# Fitting a nanobody to L-2,4-diaminobutyric acid acetyltransferase

This site on the bacterial enzyme L-2,4-diaminobutyric acid acetyltransferase posed a problem of mixed chemistry. Glutamates and arginines lay across its helices and loops, interspersed with small nonpolar groups. A binder had to cover the greasy spots while giving nearby charges suitable partners.

The target sequence: MESKVAEGLQLREPVLDDGKAVHDLISNCPPLDLNSTYNYFLLCSHFSETCVVGDQDSTILAFLSAYRLPKSPETLFVWQVAVDSALRGHGMAGRMLEEVLARPACHGVRYIETTVSPSNTSSRRFFERYAEKRQLGWHEETFLAEEQFGGEGHESEVLFRVGPF

The starting nanobody: EVQLVESGGGLVQPGGSLRLSCTASGMIDDTYTMGWYRQAPGNQRELAATILSSGSTYYADSVKGRFTISRDKNTVYLQMNSLKPEDTAVYYCHLYYREKGGPLNEYWGQGTQVTVSS

Predicted complex (target, then binder):
């Protein structure tokens, strides 16, 4: 079953009505933080040009949320990347990132940034491998310390910056 | 030394059609984006349509439903139907790609005039 599921999958911009299905996908993708359903409606409408859904027969099986930093628009900040377990091992996260980077809305992008918690080793590995396969430089630094979350038990966040490209 | 050769512009009455084409040479593979931008006098150049190497297409709202972009390898076509005087502009073929470790590379054609006279 090498690529049958992946071949039937369409990558596209989300629309407002995708928000609930995206929320449901994220809820099944630990260790991703689940935001409110309303948050996903806003992402799918206001930031649709920099977000991607993977749609197979009206089922949302993949989601990438991102936006260009308002004060540093050469940087695309990737917030969440979720791939349904049936699609894992098929390079879907990389396909979504390449798709959004090729869009007219991302024409001026030269860097990708994301934040990962130390316990989220799969996201860290994804961005490391993405940079390696494309021969891009990357670096990391502390972005938010645990203490800044006010005792909520939230891990620190490490900033990954990939590029320039 | 990427070269873009455009054709297909001209004068047409409102409601008419034109088909633009642009052929790229000098690229090693086909992993690049092609499209069309247009510039009316006194305005900034704006996107009309683009097609990614994946086949995904994107259109400006002002042309959606009337223009169709398509691609055969290194040649991109823009079918323009139901033309309006507002579509009068110089249309530029556009090609871009990202090199590893470098900035976005982009190339522009010389432009072809499309005039829709009322």
């Amino acid at each position: 079953m090498e690529s049958k599921v992946a071949e039937g999958l369409q990558l596209r911009e989300p629309v407002l009505d995708d928000g609930k299905a995206v929320h449901d996908l994220i809820s099944n993708c630990p260790p991703l933080d689940l935001n409110s359903t309303y948050n996903y409606f806003l992402l799918c409408s206001h930031f649709s040009e920099t977000c991607v859904v993977g749609d197979q027969d009206s089922t949302i099986l993949a989601f990438l949320s991102a936006y260009r930093l308002p004060k540093s628009p050469e940087t695309l900040f990737v917030w969440q990347v979720a791939v349904d377990s049936a699609l894992r091992g098929h390079g879907m996260a990389g396909r979504m990132l390449e798709e959004v980077l090729a869009r007219p809305a991302c024409h001026g992008v030269r860097y990708i940034e994301t934040t990962v918690s130390p316990s989220n080793t799969s996201s860290r590995r994804f961005f490391e491998r993405y940079a390696e396969k494309r021969q891009l430089g990357w670096h990391e630094e502390t972005f938010l310390a645990e203490e800044q979350f006010g005792g909520e038990g939230h891990e620190s966040e490490v900033l990954f910056r990939v590029g320039p490209f | 030394e990427v070269q873009l050769v455009e054709s297909g512009g001209g004068l047409v009455q409102p409601g008419g059609s034109l088909r633009l084409s642009c052929t790229a040479s000098g690229m090693i593979d086909d992993t690049y984006t092609m499209g069309w931008y247009r510039q009316a006098p006194g305005n900034q150049r704006e996107l009309a349509a683009t097609i990614l190497s994946s086949g995904s297409t994107y259109y400006a709202d002002s042309v959606k439903g009337r223009f169709t972009i398509s691609r055969d390898k290194n040649t991109v076509y823009l079918q323009m139907n139901s033309l309006k005087p507002e579509d009068t502009a110089v249309y530029y073929c556009h090609l871009y790609y990202r090199e590893k470790g470098g900035p976005l590379n982009e190339y522009w054609g010389q432009g072809t005039q499309v005039t829709v006279s009322s």

All structures were predicted, and each verdict on binding was computed from those models rather than measured. Numbering runs sequentially along each chain.

At the start, the binder's CDR2 lay against the target's Glu13, Glu99 and Ala102 to Pro104. CDR3 reached toward the target's His107, Arg134 and Phe165.

## 1. T33A

T33A came out ahead of the starting design in the prediction. In CDR1, the binder's Thr33 had only grazed the target's Ala102, and alanine did the same, but the pose shifted. The binder's Tyr32 gained a hydrogen bond and packing with the target's Glu98, while its Tyr58 traded a bond to Glu99 for one to Glu13. The binder's Tyr96 and Arg98 lost bonds to the target's Ala102 and Leu101 backbone. Trimming the branched side chain may have let the nanobody settle more comfortably. This became the running best.

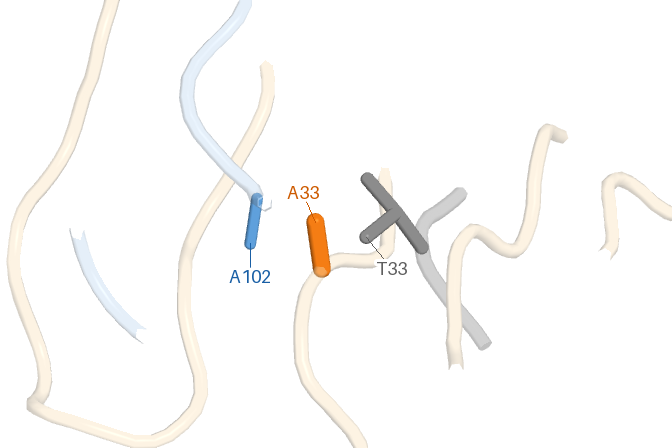
T33A beside the target's Ala102, with the old side chain in gray, the new one in orange and target residues in blue. Here and below, any dashes link polar atoms that lie close in one sampled model; the text follows the consensus of the predictions, so the two can differ.

## 2. Y32N+A33F

With Y32N+A33F, predicted binding was much weaker than for the running best. The binder's Tyr32 had bonded to the target's Glu98 and rested against Ala102, but the variant could not be placed reliably. Asparagine may have been too short to substitute, or phenylalanine too bulky for position 33. Their effects could not be separated, and both were dropped.

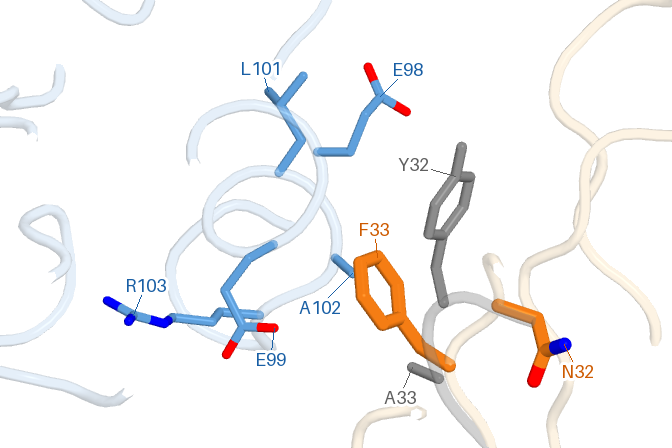
Y32N+A33F laid onto the earlier pose, with the target's Glu98, Glu99 and Leu101 to Arg103.

## 3. L52T

L52T fell behind in the prediction. The binder's Leu52, in CDR2, had spanned the target's Glu99 and Ala102, whereas threonine reached only Ala102. The binder's Tyr32 picked up contact with the target's Leu101, but its Tyr58 lost the bond to Glu13. A shorter, more polar side chain probably covered this helix less well, and leucine stayed.

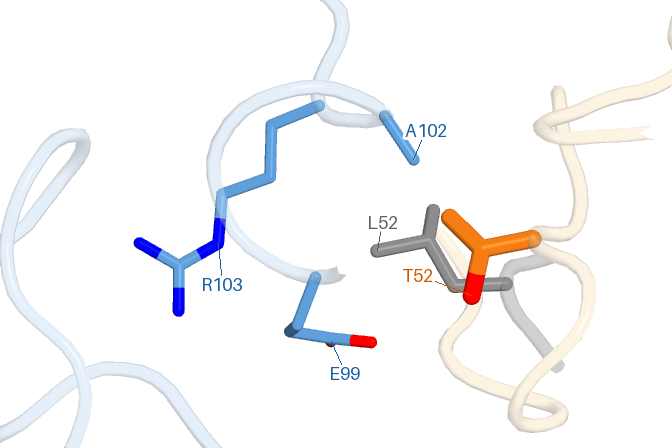
L52T with the target's Glu99, Ala102 and Arg103.

## 4. G101P

Predicted binding was weaker with G101P. The binder's Gly101, in CDR3, had only skimmed the target's Lys133 to Gln135, and proline pressed against Arg134 and Leu136. However, the binder's Tyr32 left the target's Glu98, and its Tyr58 lost the bond to Glu13. Proline restricts the backbone, so the local gain may have come at the expense of the wider fit. Glycine was retained.

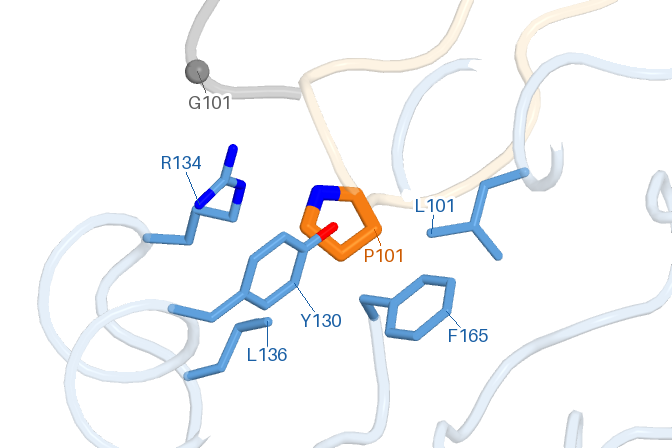
G101P, with the old binder laid onto the new pose, near the target's Arg134, Leu136 and Phe165.

## 5. L52H

L52H left the prediction far behind the running best. Where the binder's leucine had covered the target's Glu99 and Ala102, histidine yielded no trustworthy arrangement of the complex. Its rigid, polar ring may have suited the alanine surface poorly. Taken with the threonine result, this suggested a preference for an aliphatic side chain with some reach, and the swap was discarded.

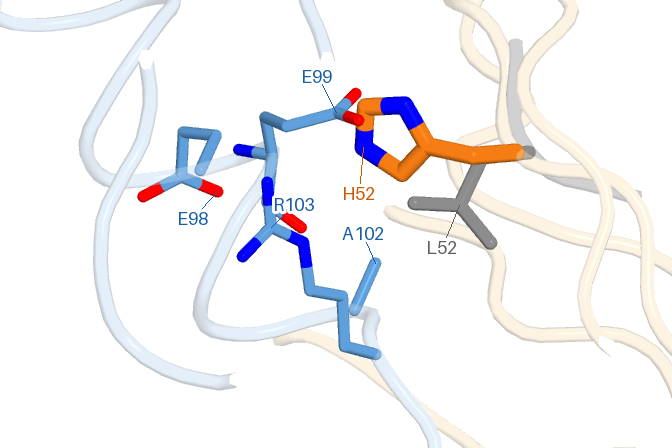
L52H laid onto the earlier pose, with the target's Glu98, Glu99, Ala102 and Arg103.

## 6. R98D

R98D made predicted binding far weaker. In the running best, the binder's Arg98 in CDR3 formed a salt bridge with the target's Glu98 and lay against Arg134 and Phe165, despite sharing Arg134's charge. The aspartate variant had no dependable pose. Shortening the side chain and reversing its charge presumably sacrificed both the bridge and the packing, so arginine remained.

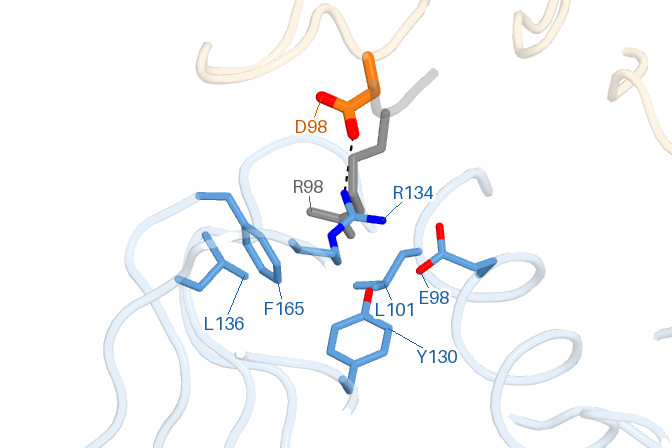
R98D with target residues including Glu98, Arg134 and Phe165.

## 7. Y58G+G102I

The pair Y58G+G102I came out far behind in the prediction. The binder's Tyr58, in CDR2, had hydrogen-bonded to the target's Glu13 and Arg103, with its ring against both and Pro104. Its Gly102, in CDR3, had merely brushed the target's Arg134. No convincing complex emerged for the variant. Losing the tyrosine was a plausible cause, although isoleucine could also have distorted CDR3. Neither swap was kept.

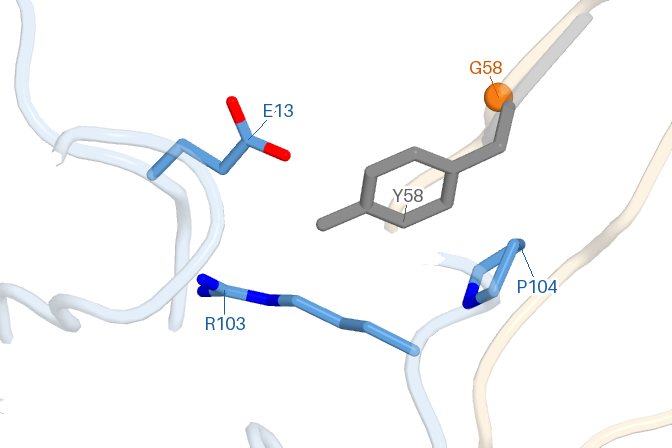
Y58G laid onto the earlier pose, with the target's Glu13, Arg103 and Pro104.

## 8. Y32L+K100R

Predicted binding was stronger with Y32L+K100R. The binder's Leu32 gave up tyrosine's contacts with the target's Glu98 but stayed against Ala102, a natural partner for a nonpolar side chain. At binder position 100, neither lysine nor arginine held a consistent target contact. Elsewhere, the binder's Leu52 gained contact with the target's Arg103, and its Ser56 lost a bond to the Leu11 backbone. These contacts did not clearly explain the gain, and neither swap could be credited alone. Both entered the running best.

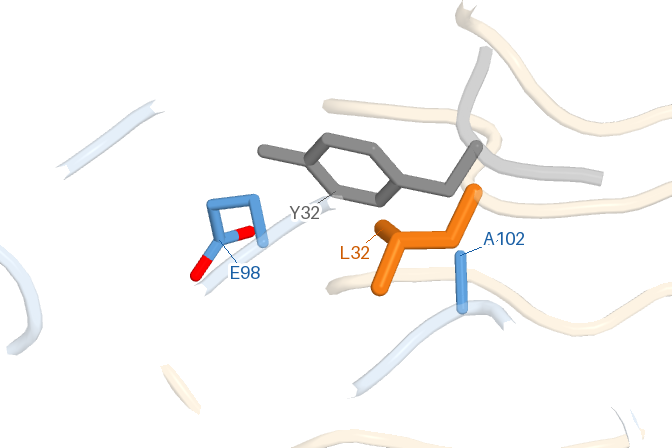
Y32L with the target's Glu98 and Ala102.

## 9. P103R

P103R moved ahead of the new running best in the prediction. Proline at this CDR3 position had hardly reached the target's Phe165. Arginine lay against that residue and hydrogen-bonded to its backbone, while the binder's Tyr96 gained a bond to the backbone of the target's His107. A long side chain with a donor at its tip seemed well suited to this end of the target chain, though removing proline may also have relaxed the loop. The swap was carried forward.

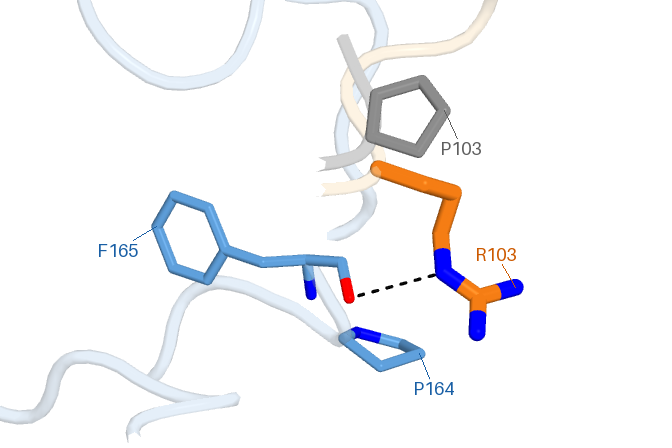
P103R with the target's Pro164 and Phe165.

## 10. A33I

A33I sent the design far behind in the prediction. The binder's Ala33 had sat at the very edge of contact with the target's Ala102 and His107, and with isoleucine the pose became uncertain. What looked like spare room was probably too tight for a branched side chain, so alanine stayed.

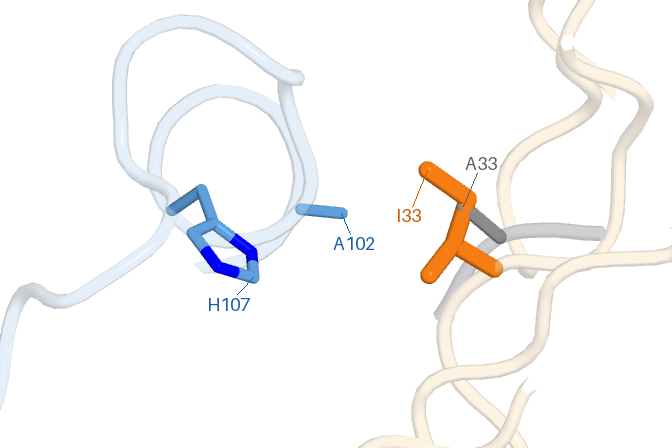
A33I with the target's Ala102 and His107.

## 11. R98D

R98D, now made on the updated running best, again gave much weaker predicted binding. This time the model showed the trade: the binder's Asp98 formed a salt bridge with the target's Arg134 but faced a like charge in Glu98, and arginine's packing against Arg134 was gone. The binder's Tyr58 and Tyr96 also lost their bonds to the target's Glu13 and His107. Exchanging salt-bridge partners apparently could not replace arginine's reach and surface, and the swap was rejected.

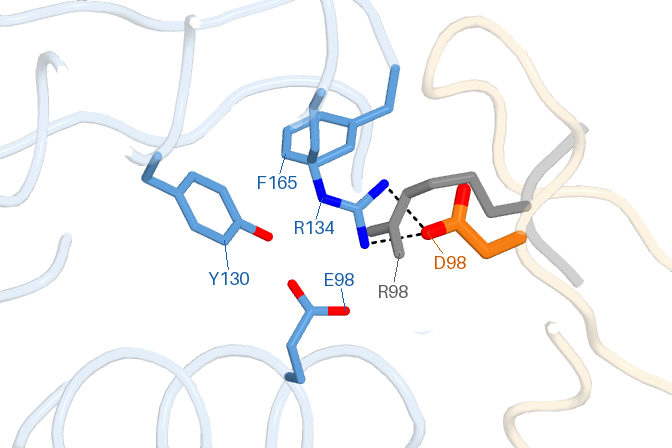
R98D with the target's Glu98, Tyr130, Arg134 and Phe165.

## 12. S54N

S54N came out about level in the prediction. Serine and asparagine at this CDR2 position both hydrogen-bonded to the target's Glu99. The binder's Tyr58 switched a bond from the target's Glu13 to Glu99, and its Tyr96 lost the His107 bond while gaining contact with Ala102. One small donor seemed as serviceable as another, and the running best kept serine.

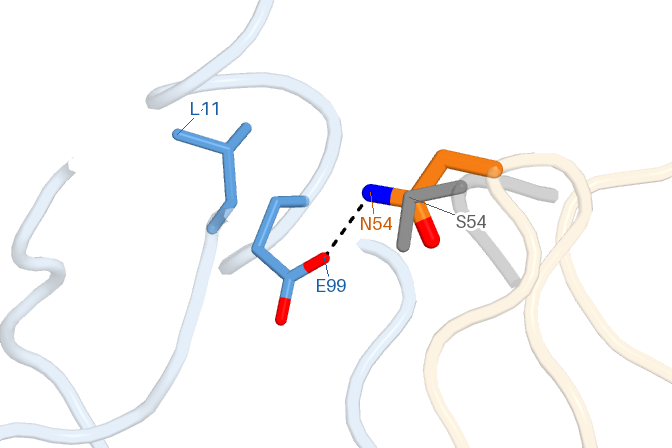
S54N with the target's Leu11 and Glu99.

## 13. Y58H+L104N

For Y58H+L104N, predicted binding was weaker. The binder's His58 still bonded to the target's Glu13 and touched Arg103, but lacked tyrosine's bond to Arg103 and its contact with Pro104. In CDR3, Asn104 kept leucine's contact with the target's Phe165 and added a bond to Arg134, while Tyr96 lost its bond to the target's His107. The smaller ring may have been the cost, but the paired swaps left that unresolved. Both were set aside.

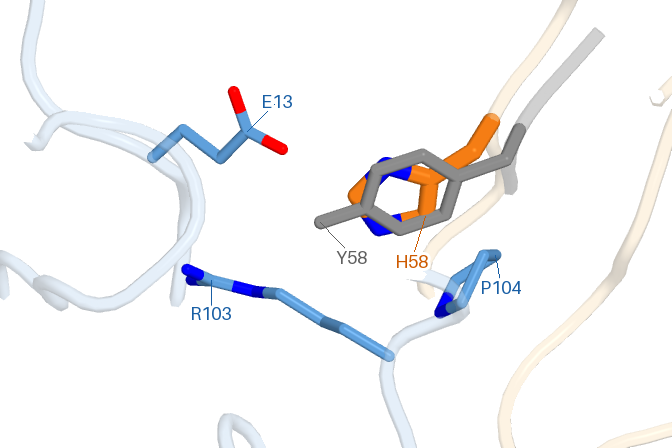
Y58H with the target's Glu13, Arg103 and Pro104.

## 14. A33T

A33T, a return to the original residue, finished far behind in the prediction. Threonine itself only grazed the target's Ala102, but its neighbours rearranged. The binder's Leu32 lost contact with Ala102, its Tyr58 moved a bond from the target's Glu13 to Glu99, and its Tyr96 regained the bond to the Ala102 backbone. This partly undid the shift of round 1, supporting the inference that size here governed how the binder seated. Alanine was kept.

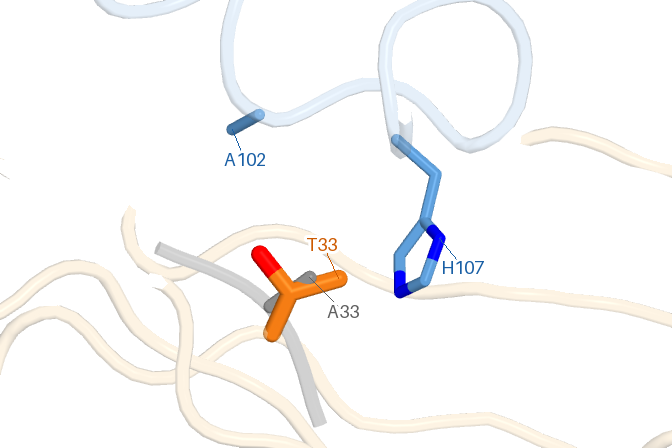
A33T with the target's Ala102 and His107.

## 15. S54Y

With S54Y, predicted binding was essentially unchanged. The binder's tyrosine gave up serine's hydrogen bond to the target's Glu99 and rested against Arg95 instead. The new contact may have offset the lost bond, suggesting a tolerant position. The running best stood.

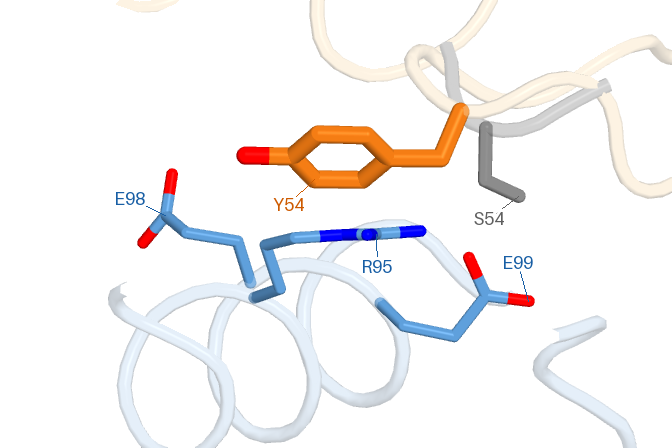
S54Y with the target's Arg95, Glu98 and Glu99.

## What this target wants from a binder

The best design was the one from round 9, carrying Y32L+T33A+K100R+P103R. Its modelled interface was confident, and its predicted binding was far stronger than the starting nanobody's.

Its sequence: EVQLVESGGGLVQPGGSLRLSCTASGMIDDTLAMGWYRQAPGNQRELAATILSSGSTYYADSVKGRFTISRDKNTVYLQMNSLKPEDTAVYYCHLYYRERGGRLNEYWGQGTQVTVSS

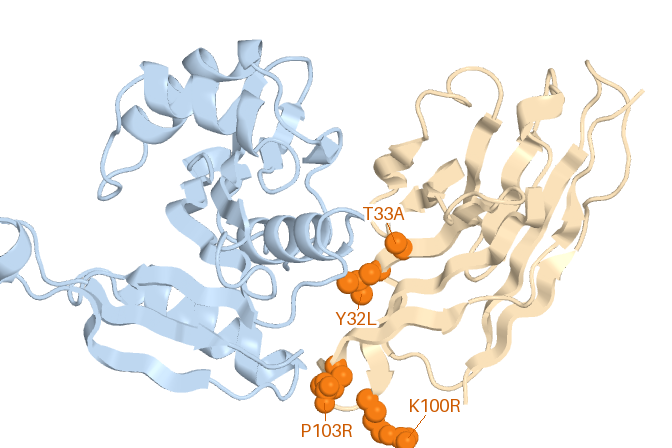
The final complex, with the target in pale blue, the binder in pale orange and side chains that differ from the start as orange spheres.

The predictions favored a close, nonpolar fit around the target's Ala102: alanine at binder position 33 and leucine at 52, with Leu32 alongside, although that swap was never tested alone. In CDR2, the binder's Tyr58 supplied a ring and hydroxyl for the target's Glu13, Arg103 and Pro104, and both variants lacking it fell behind, each with a second swap present. The binder's Ser54 and Ser56 bonded to the target's Glu99, with position 54 also tolerating asparagine or tyrosine.

In CDR3, the predictions favored long, basic side chains at binder positions 98 and 103, the first pairing with the target's Glu98 and the second engaging Phe165. The binder's Tyr96 and Leu104 added contact with the target's His107 and Phe165, respectively. The models argued against branched side chains at binder position 33, threonine or histidine at 52, aspartate at 98 and proline at 101, even where a swap made an attractive new contact of its own.